# Tuning a nanobody against L-threonylcarbamoyladenylate synthase

The target was L-threonylcarbamoyladenylate synthase from Desulfurobacteriaceae.

Target sequence: MQVLSKEDIEKISQILRAGELICSPTDTLFGILGNALDKEVVKKLYSVKKRDVNKPLIVLFSSIEQLVNFGVLVPLKYLNGLKKLYPAPVTVILPLSKESPFRKVFQRDNLAVRIPKDDFLQKLIKKTFPLFAPSANPQGELPAKNCKECKNYFDGVINFCIEGKVSEAPSTIVDLTGETPVLIRKGIVKFEKVLEVLSDKTT

Starting nanobody, numbered sequentially along the chain: QLQLVESGGGLVQAGGSMRLSCAASGSISNNLMGWHRQAPGKQRELVAAIVEQHTYLDDSVKGRFTISRDNTKNTVYLQMNSLKVEDTAVYYCARYVGLATGKSYWGQGTQVTVSS

Folding the sequences together gives this model.
């Protein structure tokens, strides 16, 4: 497993464009990055993680404008709140338009999305594409915390890792596809704080 | 207001090639553009999509079709090679614009018929 630094962003971008997976720090846990628009790369990820195909992936975007351009629907009642919230270690589930290629890639009508609080990831996404970023572990194992632990899990199947430090907690996940927000997973940001930012109680 | 006009359809023999064009009346530079098709008795399905430089191709056409965009002409292309009888359909250009519910703009479609 070759260890890279964040200064190698041009090489990292080329590796991702070639359809390779990379272990990487994120604004939450250590993750496995790959091209979220490439169905074959997505299949490779599910195989490498031994992940249940019904378990959705979180996709990272660089901005609300980017996710809208890829056909992720942002309900007007949440638009201002999401603009205030992001970038943040919070994942939201949003509907997909019929025109979105993500409907075909993931075989779903919604998508879990995040705009990460991480300058490197934002630059990387802008240079490449939206990236999936599940935790860097086989299903049922603890997330890797560094490249050494990533090598222990994935040597011979993932060839690249980026050095860096991570949080020990995952992103908070909130479902916004229904009438009201629903907590799916507790994480770094308290659900009550997310509700406060998304709330329209000052109208 | 925004109009999409497809062209380039027609009759072609199996194994042949065809290029579809979708001309937009306004800028398309950052928008999701797509080609959908509807075969007789089937639902309309996404065949190819382009957002900025990023492309998606459905598995049924991967390796045979290419989607591209010319922002100076506000035009999206679908290059179709190694055509099969199963590719016979009405092909629609679509543009997705907006937030929340979004708004989709559709052309009127162009018939592609692949004969054996």
């Amino acid at each position: 497993m070759q260890v890279l630094s964040k200064e190698d962003i041009e090489k990292i971008s080329q590796i991702l464009r070639a359809g390779e997976l990379i272990c990487s720090p994120t604004d939450t846990l250590f993750g496995i990055l790959g091209n979220a628009l490439d169905k074959e790369v997505v299949k490779k990820l599910y195989s490498v993680k031994k992940r249940d195909v019904n378990k959705p992936l979180i996709v990272l975007f660089s901005s609300i404008e980017q996710l809208v351009n890829f056909g992720v629907l942002v309900p007007l009642k949440y638009l201002n709140g999401l603009k205030k919230l992001y970038p943040a270690p919070v994942t939201v589930i949003l509907p997909l338009s019929k025109e979105s290629p993500f409907r075909k890639v993931f075989q779903r009508d919604n998508l879990a999305v995040r705009i990460p609080k991480d300058d490197f990831l934002q630059k990387l996404i802008k240079k490449t594409f939206p990236l999936f970023a599940p935790s860097a572990n086989p299903q049922g194992e603890l997330p890797a915390k560094n490249c050494k632990e990533c090598k222990n899990y994935f040597d011979g199947v993932i060839n690249f890792c980026i050095e860096g430090k991570v949080s020990e907690a995952p992103s908070t996940i909130v479902d916004l596809t229904g009438e009201t927000p629903v907590l799916i997973r507790k994480g770094i940001v308290k659900f009550e704080k997310v509700l406060e930012v998304l709330s329209d109680k000052t109208t | 207001q925004l109009q999409l006009v497809e062209s380039g359809g027609g009759l072609v023999q199996a194994g042949g090639s065809m290029r579809l064009s979708c001309a937009a009346s306004g800028s398309i530079s950052n928008n999701l553009m797509g080609w959908h098709r509807q075969a007789p008795g089937k639902q309309r399905e996404l065949v190819a999509a382009i957002v900025e430089q990023h492309t998606y191709l459905d598995d049924s056409v991967k390796g045979r079709f290419t989607i591209s965009r010319d922002n100076t002409k506000n035009t999206v292309y679908l290059q179709m090679n190694s055509l099969k009888v199963e590719d016979t359909a009405v092909y629609y250009c679509a543009r997705y614009v907006g937030l929340a519910t979004g708004k989709s703009y559709w052309g009127q479609g162009t018939q592609v018929t692949v004969s054996s």

All structures and outcomes here came from computational predictions of the binding interface, not from measurements.

## 1. V51A and L99G

The first mutant shortened two nanobody side chains. V51 in CDR2 rested against the target's N69 and F70, while L99 in CDR3 lay against its V68 and L79.

The modelled interface deteriorated sharply, so the starting sequence remained the working design. The mutant could not be placed reliably on the target. Lost hydrophobic contact was a plausible cause, but either mutation could have been responsible.

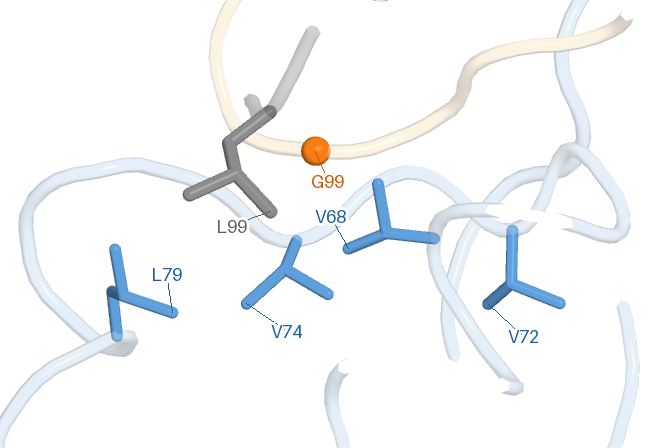
L99G is shown with the old side chain in gray, the new residue in orange, and target residues V68, V72, V74 and L79 in blue. Here and below, any dashes link polar atoms that lie close in one sampled model; some don't hold up in repeat predictions, and the text doesn't count them.

## 2. N31H and T101A

N31 in CDR1 only grazed the target's N69, and T101 in CDR3 just reached its L73.

Replacing both was predicted to diminish binding greatly, and neither mutation was kept. No dependable complex emerged, and such faint original contacts did not explain the size of the effect.

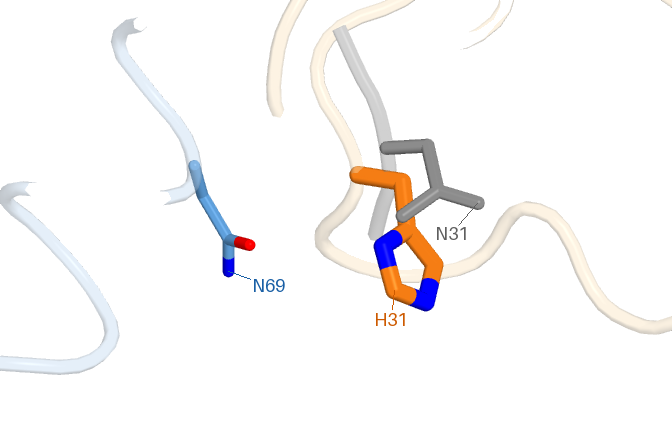
N31H is shown beside target residue N69.

## 3. T55Y

This mutation put an aromatic ring in place of T55, a CDR2 residue with no consistent target contact.

It was predicted to be harmless but brought no clear gain, so threonine stayed. The tyrosine brushed the target's L37, apparently too lightly to matter.

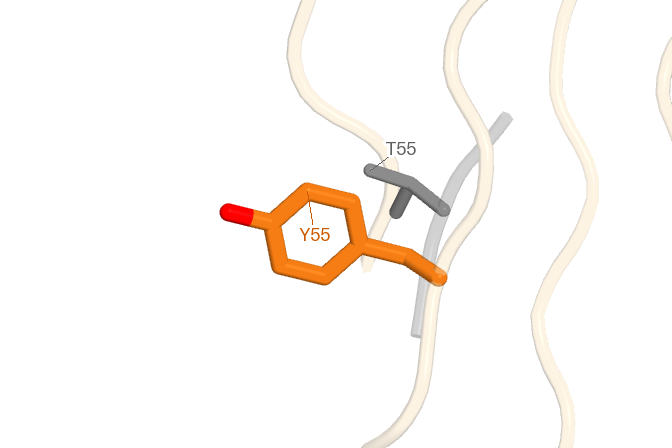
T55Y is shown with no target residue near enough to draw.

## 4. H54G

H54 in CDR2 nestled among the target's L37, F70, T128 and F129 and hydrogen-bonded to the backbone of T128. Glycine removed its side chain entirely.

The result was a large predicted loss, and the mutant was dropped. It had no convincing binding orientation, suggesting that the histidine's packing, its hydrogen bond or both helped anchor the nanobody.

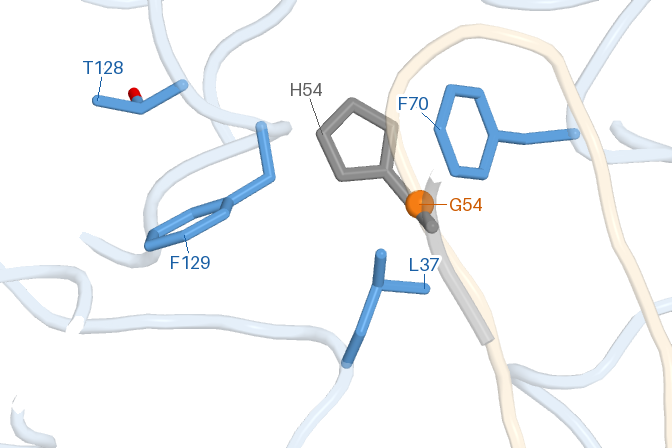
H54G is shown with target residues L37, F70, T128 and F129.

## 5. N31Y

Here N31, in glancing contact with the target's N69, was changed alone to tyrosine.

This was predicted to be very harmful, and asparagine was retained. The model offered no trustworthy contacts to inspect. Both mutants with a ring at position 31 had fared badly, so CDR1 may have needed a compact residue there.

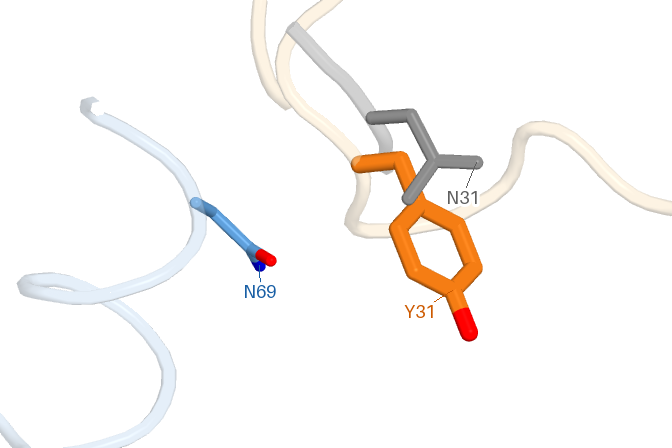
N31Y is shown next to target residue N69.

## 6. V51I

Isoleucine added a single carbon to the nanobody's V51, which sat against the target's N69 and F70.

Predicted binding diminished steeply, leaving the working design unchanged. The mutant found no reliable fit, perhaps because valine already filled the available space. A close size requirement would also fit V51A, although that mutation was never tested alone.

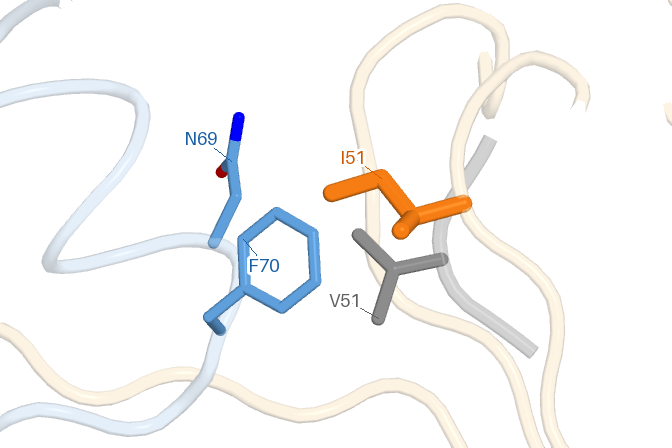
V51I is shown with target residues N69 and F70.

## 7. L99G and T101I

In CDR3, L99 gave up the side chain that leaned on the target's V68 and L79. T101, lightly touching the target's L73, became isoleucine.

The modelled interface improved, and this mutant became the working design. G99 skimmed the target's V68 and V74, while I101 still only grazed L73. Glycine may have let the loop settle, or isoleucine may have suited the hydrophobic surroundings, but neither could be credited separately. The result also cast suspicion on V51A in the first mutant.

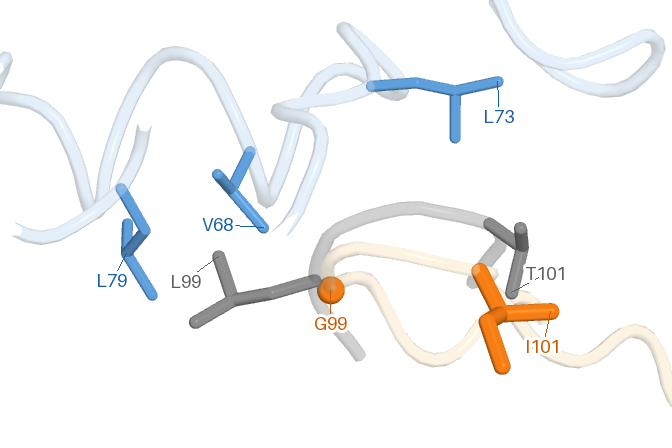
L99G and T101I are shown with target residues V68, L73 and L79.

## 8. G98L

The neighboring G98 in CDR3, in marginal contact with the target's V68, was given a leucine side chain.

A heavy predicted loss followed, and glycine stayed. With no credible complex to examine, the cause was uncertain. Leucine may have crowded the target or prevented a backbone bend that glycine allows.

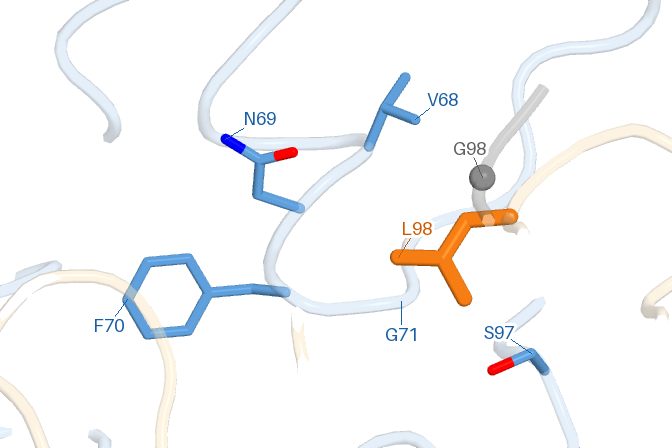
G98L is shown with target residues V68, N69, F70, G71 and S97.

## 9. T55Y

T55Y was tried again, now alongside G99 and I101. In this working design, T55 made faint contact with the target's L37.

The mutation was predicted to boost binding and was carried forward. Y55 itself still only brushed L37, but contacts shifted elsewhere. The nanobody's H54 gained packing against the target's T128, Y96 hydrogen-bonded to the target's S97, and G99 formed a backbone-to-backbone hydrogen bond with the target's V74. Meanwhile, the nanobody's L32 and A49 eased away from target residues E99 and P101, respectively.

Since T55Y had earlier been neutral, its benefit probably came from a subtle reseating that depended on the altered CDR3.

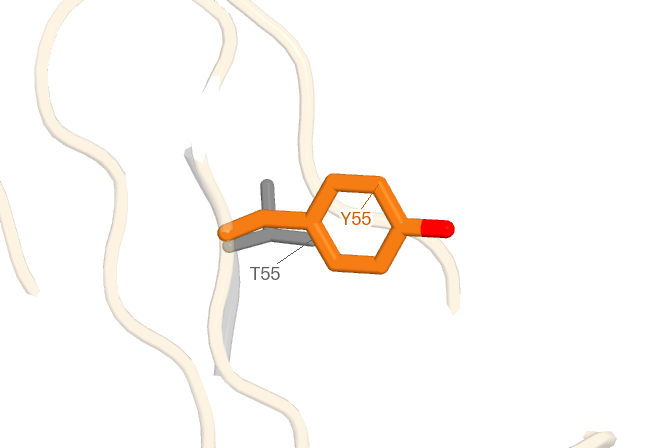
T55Y is shown without target residues, as none lay close enough to draw.

## 10. H54V and A100W

The nanobody's H54 pressed against the target's F70, T128 and F129 and bonded to the T128 backbone. A100 in CDR3 fitted against the target's P75 and L76.

Together, the mutations were predicted to be severely harmful and were discarded. The nanobody's placement became uncertain. Valine cannot make side-chain hydrogen bonds, and tryptophan may have been too large for alanine's niche, so either could have been the cause.

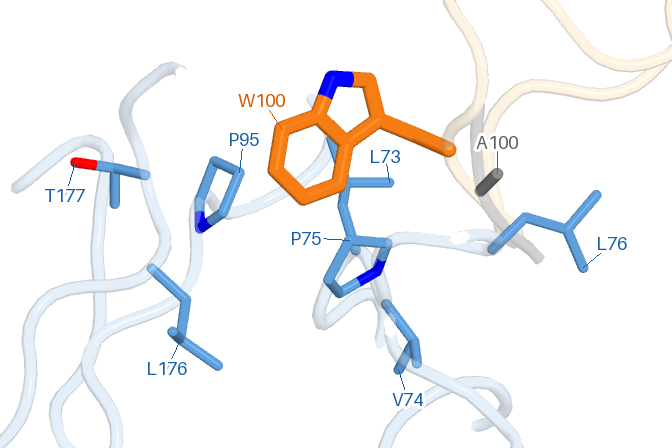
A100W is shown with nearby target residues, including L73, V74, P75 and L76.

## 11. L32D

This mutation put a negative charge at L32 in CDR1, which loosely contacted the target's N69, E99 and P101.

The modelled interface deteriorated badly, so leucine remained. No well-defined binding arrangement was found. Repulsion from the target's E99 may have contributed, as may the loss of leucine's particular hydrophobic shape.

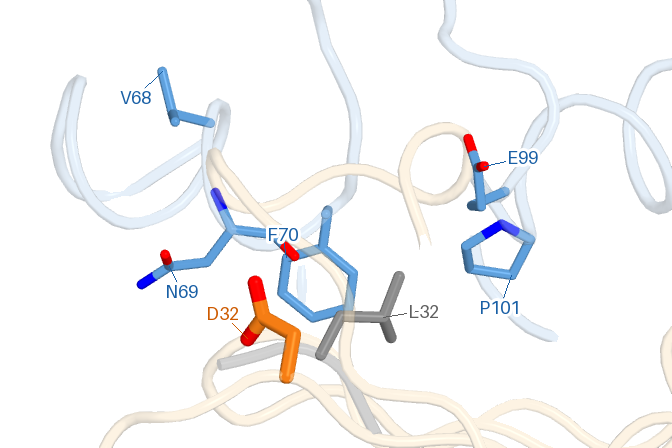
L32D is overlaid on the working design's pose, with target residues including N69, E99 and P101.

## 12. H54Y

Tyrosine brought a larger ring to the nanobody's position 54, where histidine met the target's F70, T128 and F129 and bonded to the T128 backbone.

Predicted binding was essentially unchanged, and the mutation was not adopted. Y54 kept the same packing partners but hydrogen-bonded to the backbone of the target's K126 instead, while the nanobody's V51 lost its close contact with the target's N69. The site seemed to accept another side chain capable of both packing and hydrogen bonding.

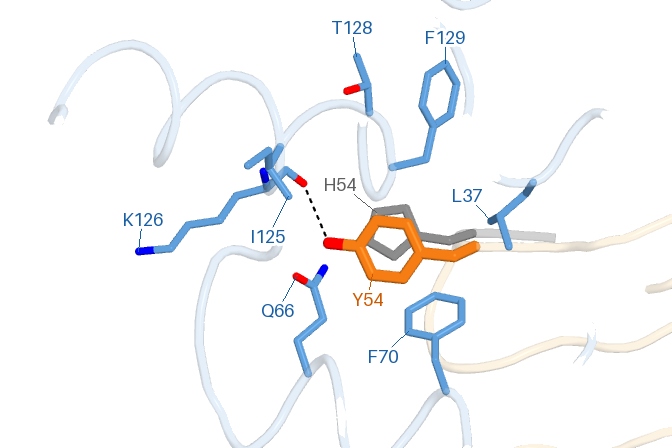
H54Y is shown among target residues including F70, K126, T128 and F129.

## 13. L32I and Q53P

The nanobody's L32 lay at the fringe of the target's N69, E99 and P101. Q53 in CDR2 just reached the target's K126 and K127.

This pair produced a large predicted loss and was set aside. The model could not settle on a binding position. Proline may have distorted CDR2 beside H54, or isoleucine's different branching may have fitted poorly at position 32.

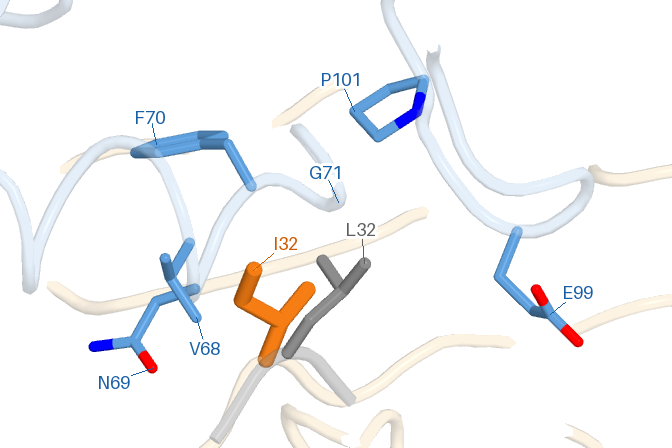
L32I is overlaid on the working design's pose, near target residues including N69, F70, E99 and P101.

## 14. I101M and G102W

I101 and G102, adjacent in CDR3, each made only slight contact with the target's L73.

Changing them was predicted to diminish binding drastically, and both were left as they were. No reliable new contacts could be assigned. Replacing a flexible glycine with bulky tryptophan could have disrupted the loop, though a role for methionine could not be excluded.

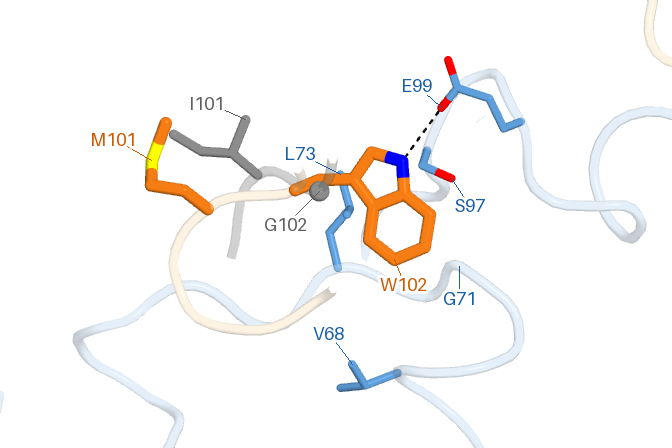
I101M and G102W are shown with target residues V68, G71, L73, S97 and E99.

## 15. H54Q

Glutamine replaced the ring of the nanobody's H54 with a flexible, amide-tipped side chain. The histidine had rested on the target's F70, T128 and F129 and hydrogen-bonded to the T128 backbone.

The mutation was predicted to be helpful and joined the working design. Q54 preserved those contacts and added hydrogen bonds to the target's Q66 and the backbone of I125. Its amide, both a donor and an acceptor, probably reached polar partners that the rigid ring could not.

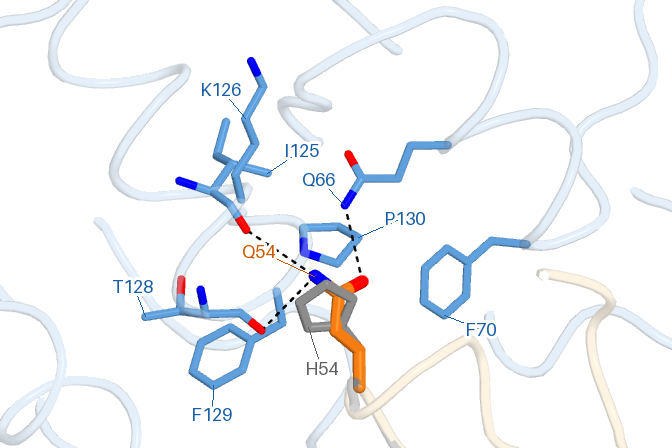
H54Q is shown among target residues including Q66, F70, I125, T128 and F129.

## The final design

The best design carried H54Q, T55Y, L99G and T101I, which together gave a large predicted gain over the start.

Final sequence: QLQLVESGGGLVQAGGSMRLSCAASGSISNNLMGWHRQAPGKQRELVAAIVEQQYYLDDSVKGRFTISRDNTKNTVYLQMNSLKVEDTAVYYCARYVGGAIGKSYWGQGTQVTVSS

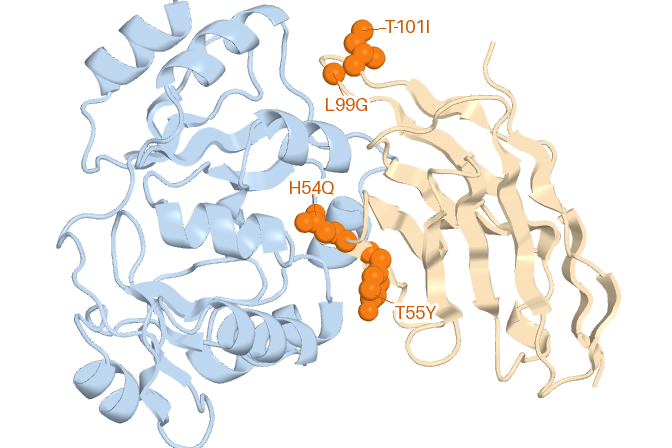
The final complex is shown with the target in pale blue, the nanobody in pale orange and the mutated side chains as orange spheres.

## What this target wants from a binder

At nanobody position 54, the predictions favored a side chain that could both pack against the target's F70, T128 and F129 and hydrogen-bond nearby, with glutamine the best of those tried. They also favored valine at 51 against the target's N69 and F70, and tyrosine at 55 once CDR3 had changed.

In CDR3, the favored design had small residues at 98 to 100, followed by isoleucine. G99 bonded to the backbone of the target's V74, and A100 fitted against its P75 and L76.

Several positions that were never varied also carried the modelled interface. The nanobody's hydrophobic L46 and aromatic Y56 covered the target's P101 and K104, while its Y96 and S104 hydrogen-bonded to the target's S97 and E99, respectively. Salt bridges joined the nanobody's D58 to the target's K104, and its K62 to the target's D38 and E40.

The predictions argued against glycine at 54, extra bulk at 31, 51 or 98, and aspartate at 32. Proline at 53 and tryptophan at 100 or 102 were disfavored too, though only in paired mutations. In these models, a residue that scarcely touched the target was often a poor place to make a change.